# Design review: a minibinder for a DUF7124 protein

The target was a DUF7124 domain-containing protein from unclassified Halobacteriales, possibly one domain of the full protein. Its binding site spanned helices and neighbouring loops, with hydrophobic side chains set among charged ones.

Target sequence: MSVVHDSETGEMALAFSLTAVKRLANPAAAFEDARTWSRHVGIVGDDVAAIEAFVDRHGLQQDFEQGDRDRWLALAELAEASSAPRKVHVGAGPERRPFAEQAGWEYLIVDDAAAKAGWELTPPDEPADSRDRRDTGMPADEEGPLERLRRLFGG

Starting binder sequence: MSKEKKEKLKKKYKFLRKILKRMEDQFDKYFKKVNKPDSGGNPDKPPPPPNKEELEKLYEEFYKIHRNVMKYYKEIRELEKLDKKKKKKQ

A model of the two together, with the target as the first chain:
Amino acid sequence: MSVVHDSETGEMALAFSLTAVKRLANPAAAFEDARTWSRHVGIVGDDVAAIEAFVDRHGLQQDFEQGDRDRWLALAELAEASSAPRKVHVGAGPERRPFAEQAGWEYLIVDDAAAKAGWELTPPDEPADSRDRRDTGMPADEEGPLERLRRLFGG
Amino acid sequence: MSKEKKEKLKKKYKFLRKILKRMEDQFDKYFKKVNKPDSGGNPDKPPPPPNKEELEKLYEEFYKIHRNVMKYYKEIRELEKLDKKKKKKQ
Repeated sequence: MSVVHDSETGEMALAFSLTAVKRLANPAAAFEDARTWSRHVGIVGDDVAAIEAFVDRHGLQQDFEQGDRDRWLALAELAEASSAPRKVHVGAGPERRPFAEQAGWEYLIVDDAAAKAGWELTPPDEPADSRDRRDTGMPADEEGPLERLRRLFGG
Repeated sequence: MSKEKKEKLKKKYKFLRKILKRMEDQFDKYFKKVNKPDSGGNPDKPPPPPNKEELEKLYEEFYKIHRNVMKYYKEIRELEKLDKKKKKKQ
């Protein structure tokens, strides 16, 4: 509920998505490094319970209290509350850039952020959950989730 | 100050959040299907190119709904501030 308030000693507010932070080989080291130059560092996402579990597992210090906010509302509210000169959201893929920019945040994919900061990434191919998903691609007789989506929102 | 107004806003907020979640899931599925051939490269057809006008319309619909989410949340926060001040006067 509350936004994080810092004195104006940090230069950046740094917010990862959960999927992006999971790409880091050592999230705790990345957080410790980021805190030396960021006013607040944390994770926002759609599943707050999953974020809390990740934070506990890796011993991270989470600076954001997202509460009952969606990810983009949390970013927008933090952008209003924080006087950090730069607000950077780090996500896993490029398709989320318009949402972050709409919320008032610069956007980097985690590959670029890690390269700039010197953080190591986990290889993207080693998740165990790909074992049961050996191409569950549906037949292409469904002619476009886009057309179905248009029908639902055709107003 | 109105408790009923705050509860109505919270219900609208939660409802719109569910809609936004569904839209994000559809964006994820669409982008994986169209921009990455790794999950759907088996159909004999090449993936259709993204229709720029359709994508822009979908982003605009998401933004339109999310503007209301932000508006309702801001109004809820204003009402919570008033409740806090009234409790301090008690």

All structures and outcomes here were computed, not measured, and experiments might disagree.

The 90-residue binder used two helices to reach target residues Asp46, Asp68 to Glu80 and Pro94 to Gln102. Each round mutated the reference, the best binder up to that point.

## Round 1: Y30K+H66Y

Binder Tyr30 had no stable target contact. Binder His66 lay against target Trp72 and Leu73 and hydrogen-bonded to Asp70 and the Leu73 backbone. With these mutations, the target was predicted to be held far more weakly, and the reference stayed.

The variant could not be placed reliably. Tyrosine may have been too long for histidine's niche, though losing Tyr30 could also have disturbed the binder's fold.

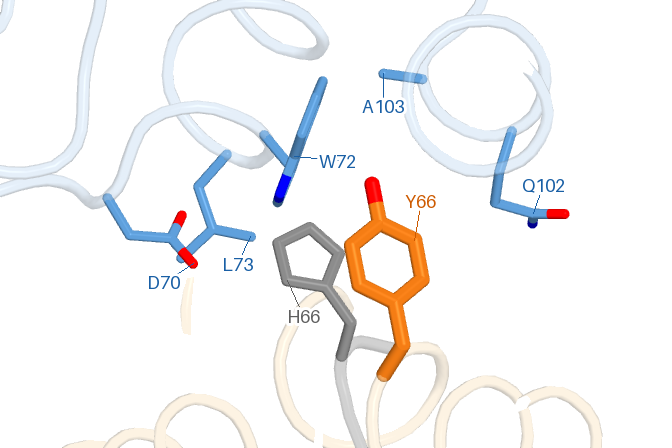
H66Y near target Asp70, Trp72 and Leu73, with the old side chain gray, the new one orange and target residues blue. Only one of the repeated predictions is pictured each time, with dashes for its possible hydrogen bonds; the discussion ignores those that don't recur across predictions.

## Round 2: F31V+E61M

Binder Phe31 rested on target Glu95, while binder Glu61 had no steady partner. All told, the variant was expected to bind far more weakly and was dropped.

No trustworthy pose emerged. Short, branched valine may have failed to reach the surface the ring had covered, but E61M could have shared the blame.

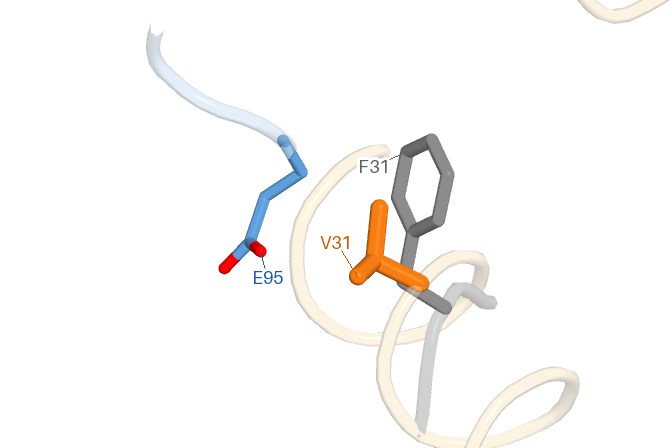
F31V near target Glu95, with the variant overlaid on the earlier pose.

## Round 3: M23I+H66Y

Binder Met23 lacked a lasting contact, and His66 sat among target Asp70, Trp72 and Leu73. In the predictions, this mutant looked like a step backward and was set aside.

Its placement was again uncertain. Two losses with different companion mutations made Tyr66 the likely problem.

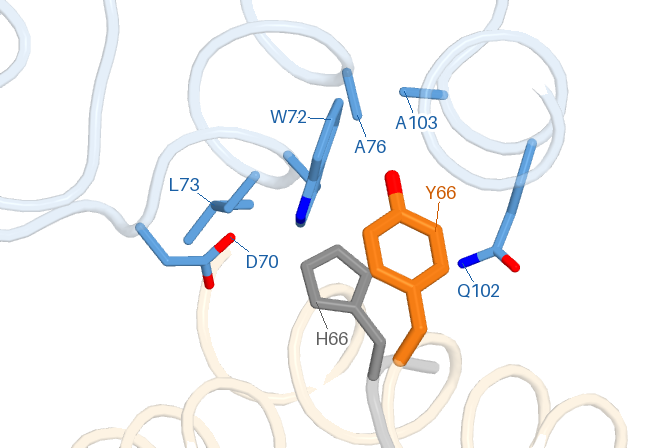
H66Y near target Asp70, Trp72 and Leu73, with the variant overlaid on the earlier pose.

## Round 4: M23L+Y59F

Binder Met23 was off the interface. Binder Tyr59 covered target Pro98 and Phe99 and hydrogen-bonded to the Glu95 backbone. The variant was modelled to associate far more readily and became the reference.

The pose shifted, and Phe59 touched target Pro98, Phe99 and Gln102. Binder Arg17 lost its salt bridge to target Asp68. Shedding the hydroxyl may have let the ring settle on this largely nonpolar patch, although Leu23, still without target contacts, could have helped from within the binder.

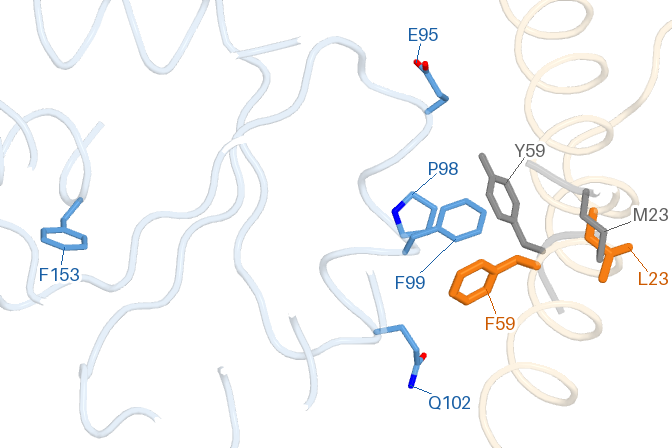
Y59F and M23L with target Glu95, Pro98, Phe99 and Gln102.

## Round 5: F27D+F31Y

Binder Phe27 lay against target Glu95 and Phe99, and binder Phe31 against Pro94 and Glu95. These mutations greatly weakened the predicted interaction and were discarded.

There was no dependable pose to inspect. Aspartate seemed the likelier cause, since it replaced a hydrophobic ring with a negative charge near target Glu95.

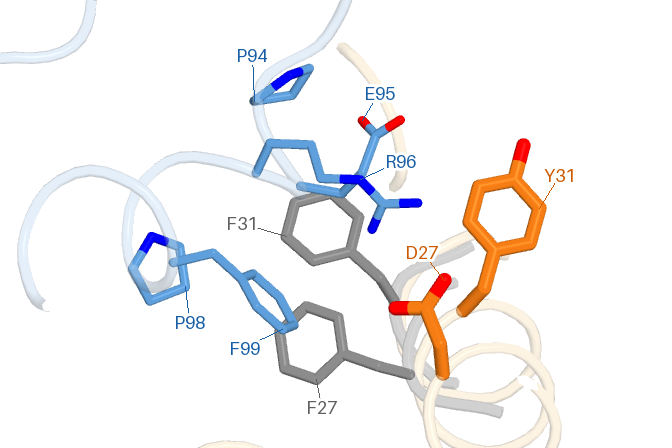
F31Y and F27D near target Pro94, Glu95 and Phe99, with the variant overlaid on the earlier pose.

## Round 6: R17V+F27Y

Binder Arg17 hydrogen-bonded to the target's Asp68 backbone and touched Asp70, while binder Phe27 met Glu95 and Phe99. The target was predicted to be held about as tightly as before, so the reference stood.

Tyr27 kept the same partners, suggesting that either ring could serve. Val17 retained only the Asp70 contact, and a new bond from binder Tyr13 to that target residue's backbone may have compensated.

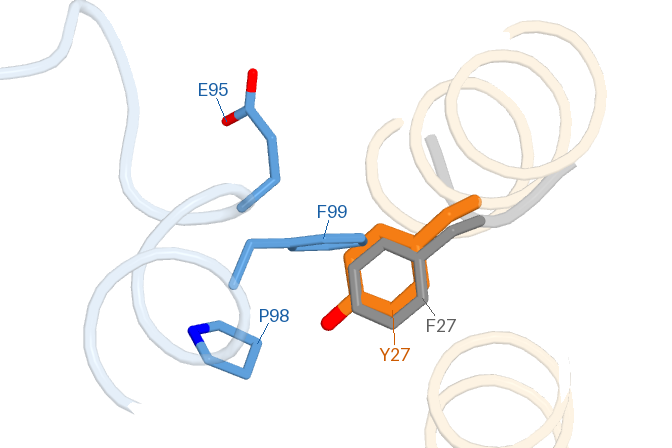
F27Y with target Glu95, Pro98 and Phe99.

## Round 7: F27N+H66L

Binder Phe27 contacted target Glu95 and Phe99, and binder His66 contacted Asp70, Trp72 and Leu73. Overall, the variant's computed binding was weaker, and it was not kept.

In a shifted pose, Asn27 hydrogen-bonded to the target's Glu95 backbone and still touched Phe99. Leu66 met target Trp72, Ala76 and Ala103 but could not replace histidine's hydrogen bonds. New contacts elsewhere apparently did not offset the loss of one or both rings.

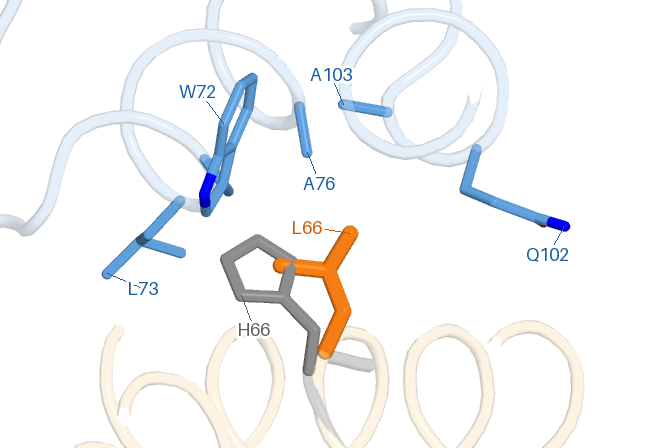
H66L near target Trp72, Ala76 and Ala103, with the old binder overlaid on the new pose.

## Round 8: K21R+F59M

Binder Lys21 formed a salt bridge with target Asp46, and binder Phe59 touched Pro98, Phe99 and Gln102. As modelled, the mutant was a setback, leaving the reference in place.

Arg21 hydrogen-bonded to the target's Asp46 backbone instead of pairing with its charge. Met59 kept Pro98 and Phe99 but lost Gln102. Either the missing salt bridge or the exchange of a flat ring for a flexible chain could have been responsible.

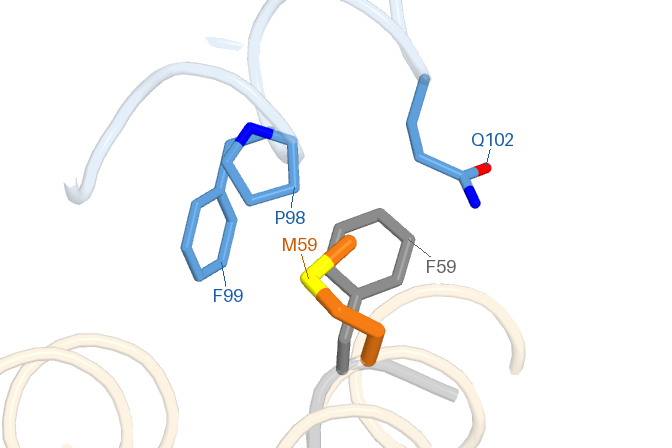
F59M with target Pro98, Phe99 and Gln102.

## Round 9: R17M+D28P

Binder Arg17 engaged target Asp68 and Asp70. Binder Asp28 paired with target Arg96 but sat near the like-charged Glu95. The variant was predicted to associate much less readily and was rejected.

It took a different pose, in which neither new residue held a contact. Since Arg17 had proved replaceable in round 6, helix distortion by proline was the more plausible cause.

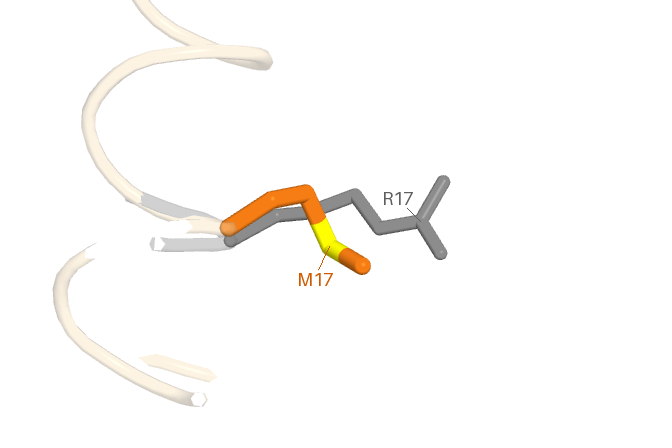
R17M, with the old binder overlaid on the new pose and no target residue near enough to draw.

## Round 10: P47E+F62W

Binder Pro47 lay in a loop with no steady target contact, and binder Phe62 met target Trp72 and Phe99. The mutations strengthened the predicted interaction and were carried forward.

The pose shifted, and Trp62 kept both aromatic partners while adding target Gln102. The larger indole probably filled this space better, though an indirect effect of Glu47, which made no stable contact, could not be excluded.

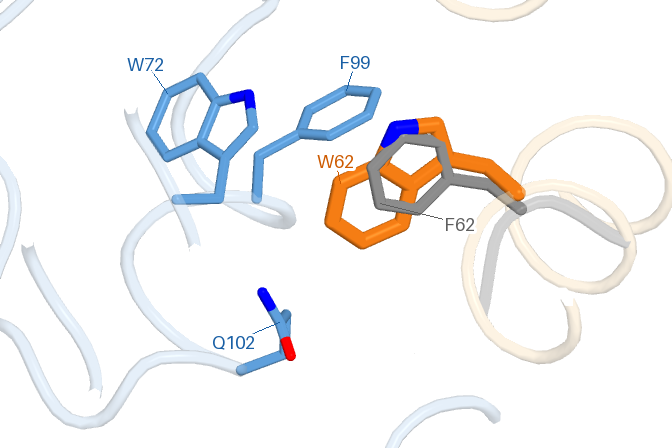
F62W near target Trp72, Phe99 and Gln102, with the old binder overlaid on the new pose.

## Round 11: I19K+K74R

Neither Ile19 nor Lys74 of the binder touched the target consistently. The predicted grip on the target was about the same, and the reference remained.

Lys19 found no partner. Arg74 formed a salt bridge with target Glu80, but the pose moved and binder Tyr73 lost a hydrogen bond to target Asp68. Gain and loss may have cancelled.

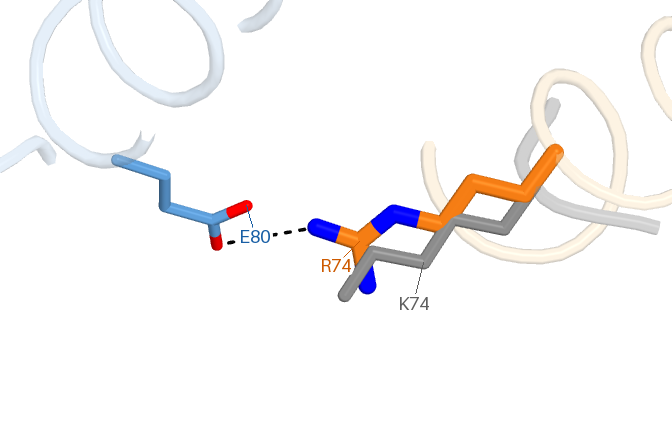
K74R with target Glu80.

## Round 12: F27N+M70W

Binder Phe27 now touched target Glu95, Pro98, Phe99 and Phe153, and binder Met70 rested on Leu73. On balance, the variant was expected to bind far more weakly and was abandoned.

Asn27 kept only a hydrogen bond to the target's Glu95 backbone. Trp70 spread across target Leu73, Ala76, Glu77 and Glu80, and polar contacts formed nearby. However, the shift cost binder Tyr13 and Tyr73 their bonds to target Asp68, and binder His66 its bond to Asp70. Both the lost ring and the added bulk may have hurt.

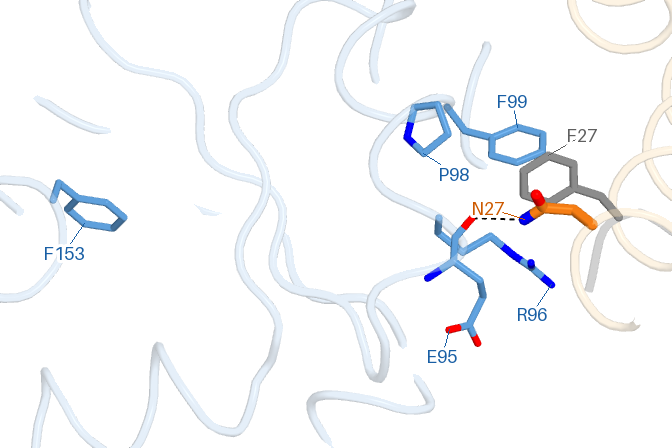
F27N with target Glu95, Pro98, Phe99 and Phe153.

## Round 13: D28V+K33E

Binder Asp28 was attracted by target Arg96 and repelled by Glu95, while binder Lys33 had no regular partner. By prediction, this mutant was an improvement, and it became the reference.

Val28 nestled against both target side chains, and Glu33 stayed off the interface. With a shift in pose, binder Glu24 gained contact with target Trp72 and a salt bridge to Arg96. Valine plausibly removed the repulsion while Glu24 supplied the charge pairing, although K33E was not tested separately.

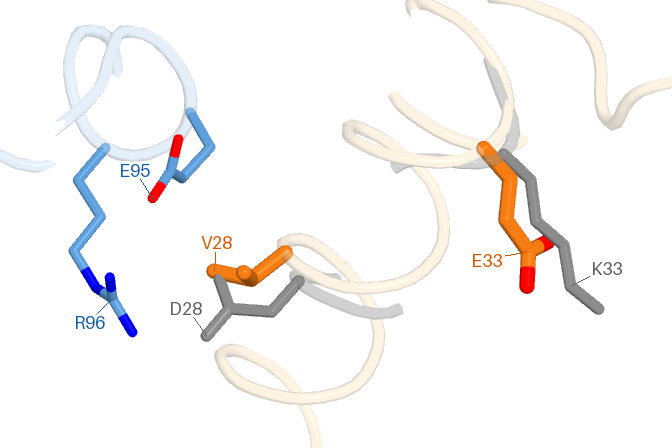
D28V and K33E with target Glu95 and Arg96.

## Round 14: P43I+N68K

Binder Pro43, in the loop, and Asn68, in the second helix, had no persistent target contacts. The variant was modelled to associate about as readily as the reference and was not adopted.

Neither replacement engaged the target. Binder His66 lost its bond to target Asp70 without evident cost, so that bond alone probably did not explain histidine's value.

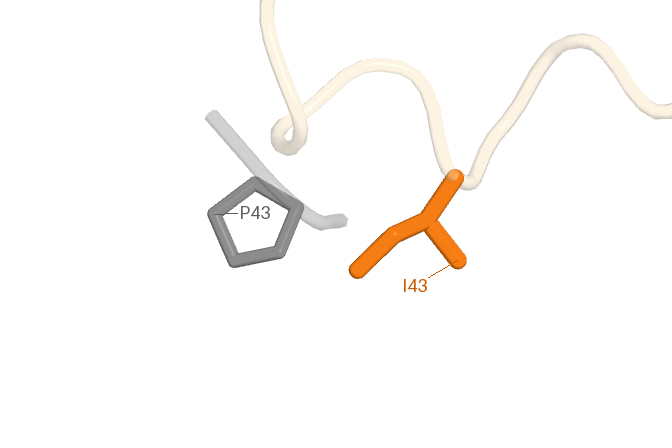
P43I, with the old binder overlaid on the new pose and no target residue near enough to draw.

## Round 15: F31Y+K74R

Binder Phe31 lay on target Pro94 and Glu95, and binder Lys74 only grazed Glu80. The mutations left the predicted interaction essentially unchanged and were not retained.

Tyr31 preserved both contacts, pointing further to F27D as the problem in round 5. Arg74 again bridged to target Glu80 while binder Tyr73 lost its bond to target Asp68.

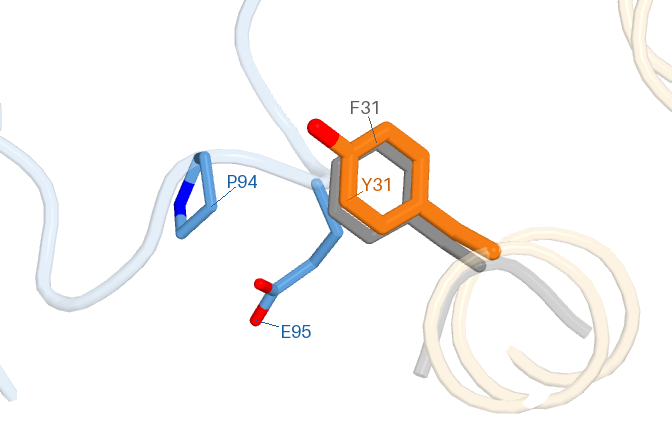
F31Y with target Pro94 and Glu95.

## The final design

The best design came from round 13 and carried M23L+D28V+K33E+P47E+Y59F+F62W. It had a confidently modelled interface and was predicted to bind far better than the start.

Final binder sequence: MSKEKKEKLKKKYKFLRKILKRLEDQFVKYFKEVNKPDSGGNPDKPEPPPNKEELEKLFEEWYKIHRNVMKYYKEIRELEKLDKKKKKKQ

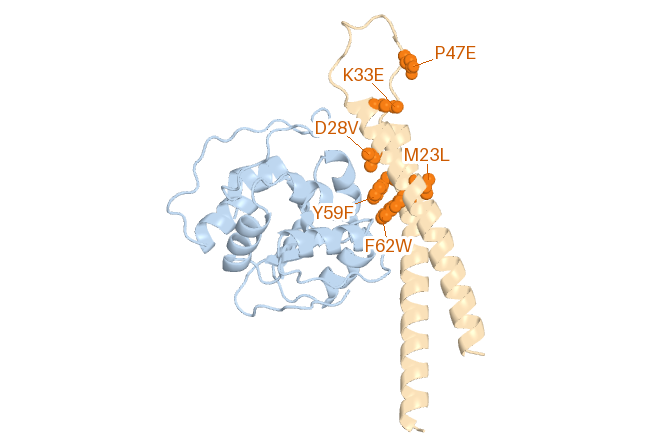
The final complex, with the target pale blue, the binder pale orange and side chains that differ from the start as orange spheres.

## What this target wants

Mutations came in pairs, so individual preferences remained inferences. Chiefly, the predictions favored aromatic cover over target Trp72, Pro98, Phe99 and Gln102, supplied by binder Phe27, Phe59 and Trp62. Binder position 31 suited a ring over target Pro94 and Glu95, and tyrosine seemed acceptable at both 27 and 31. Position 28 favored small, nonpolar valine between target Glu95 and Arg96.

Binder His66, compact and polar, was best left against target Trp72 and Leu73. Around it, the favored design paired binder Lys21 with target Asp46 and binder Glu24 with target Arg96, while binder Tyr13 and Tyr73 hydrogen-bonded to target Asp68.

The predictions argued against variants with small polar residues at binder position 27, proline at 28, valine at 31, methionine at 59, tyrosine or leucine at 66, or tryptophan at 70. An added salt bridge to target Glu80 brought no predicted benefit.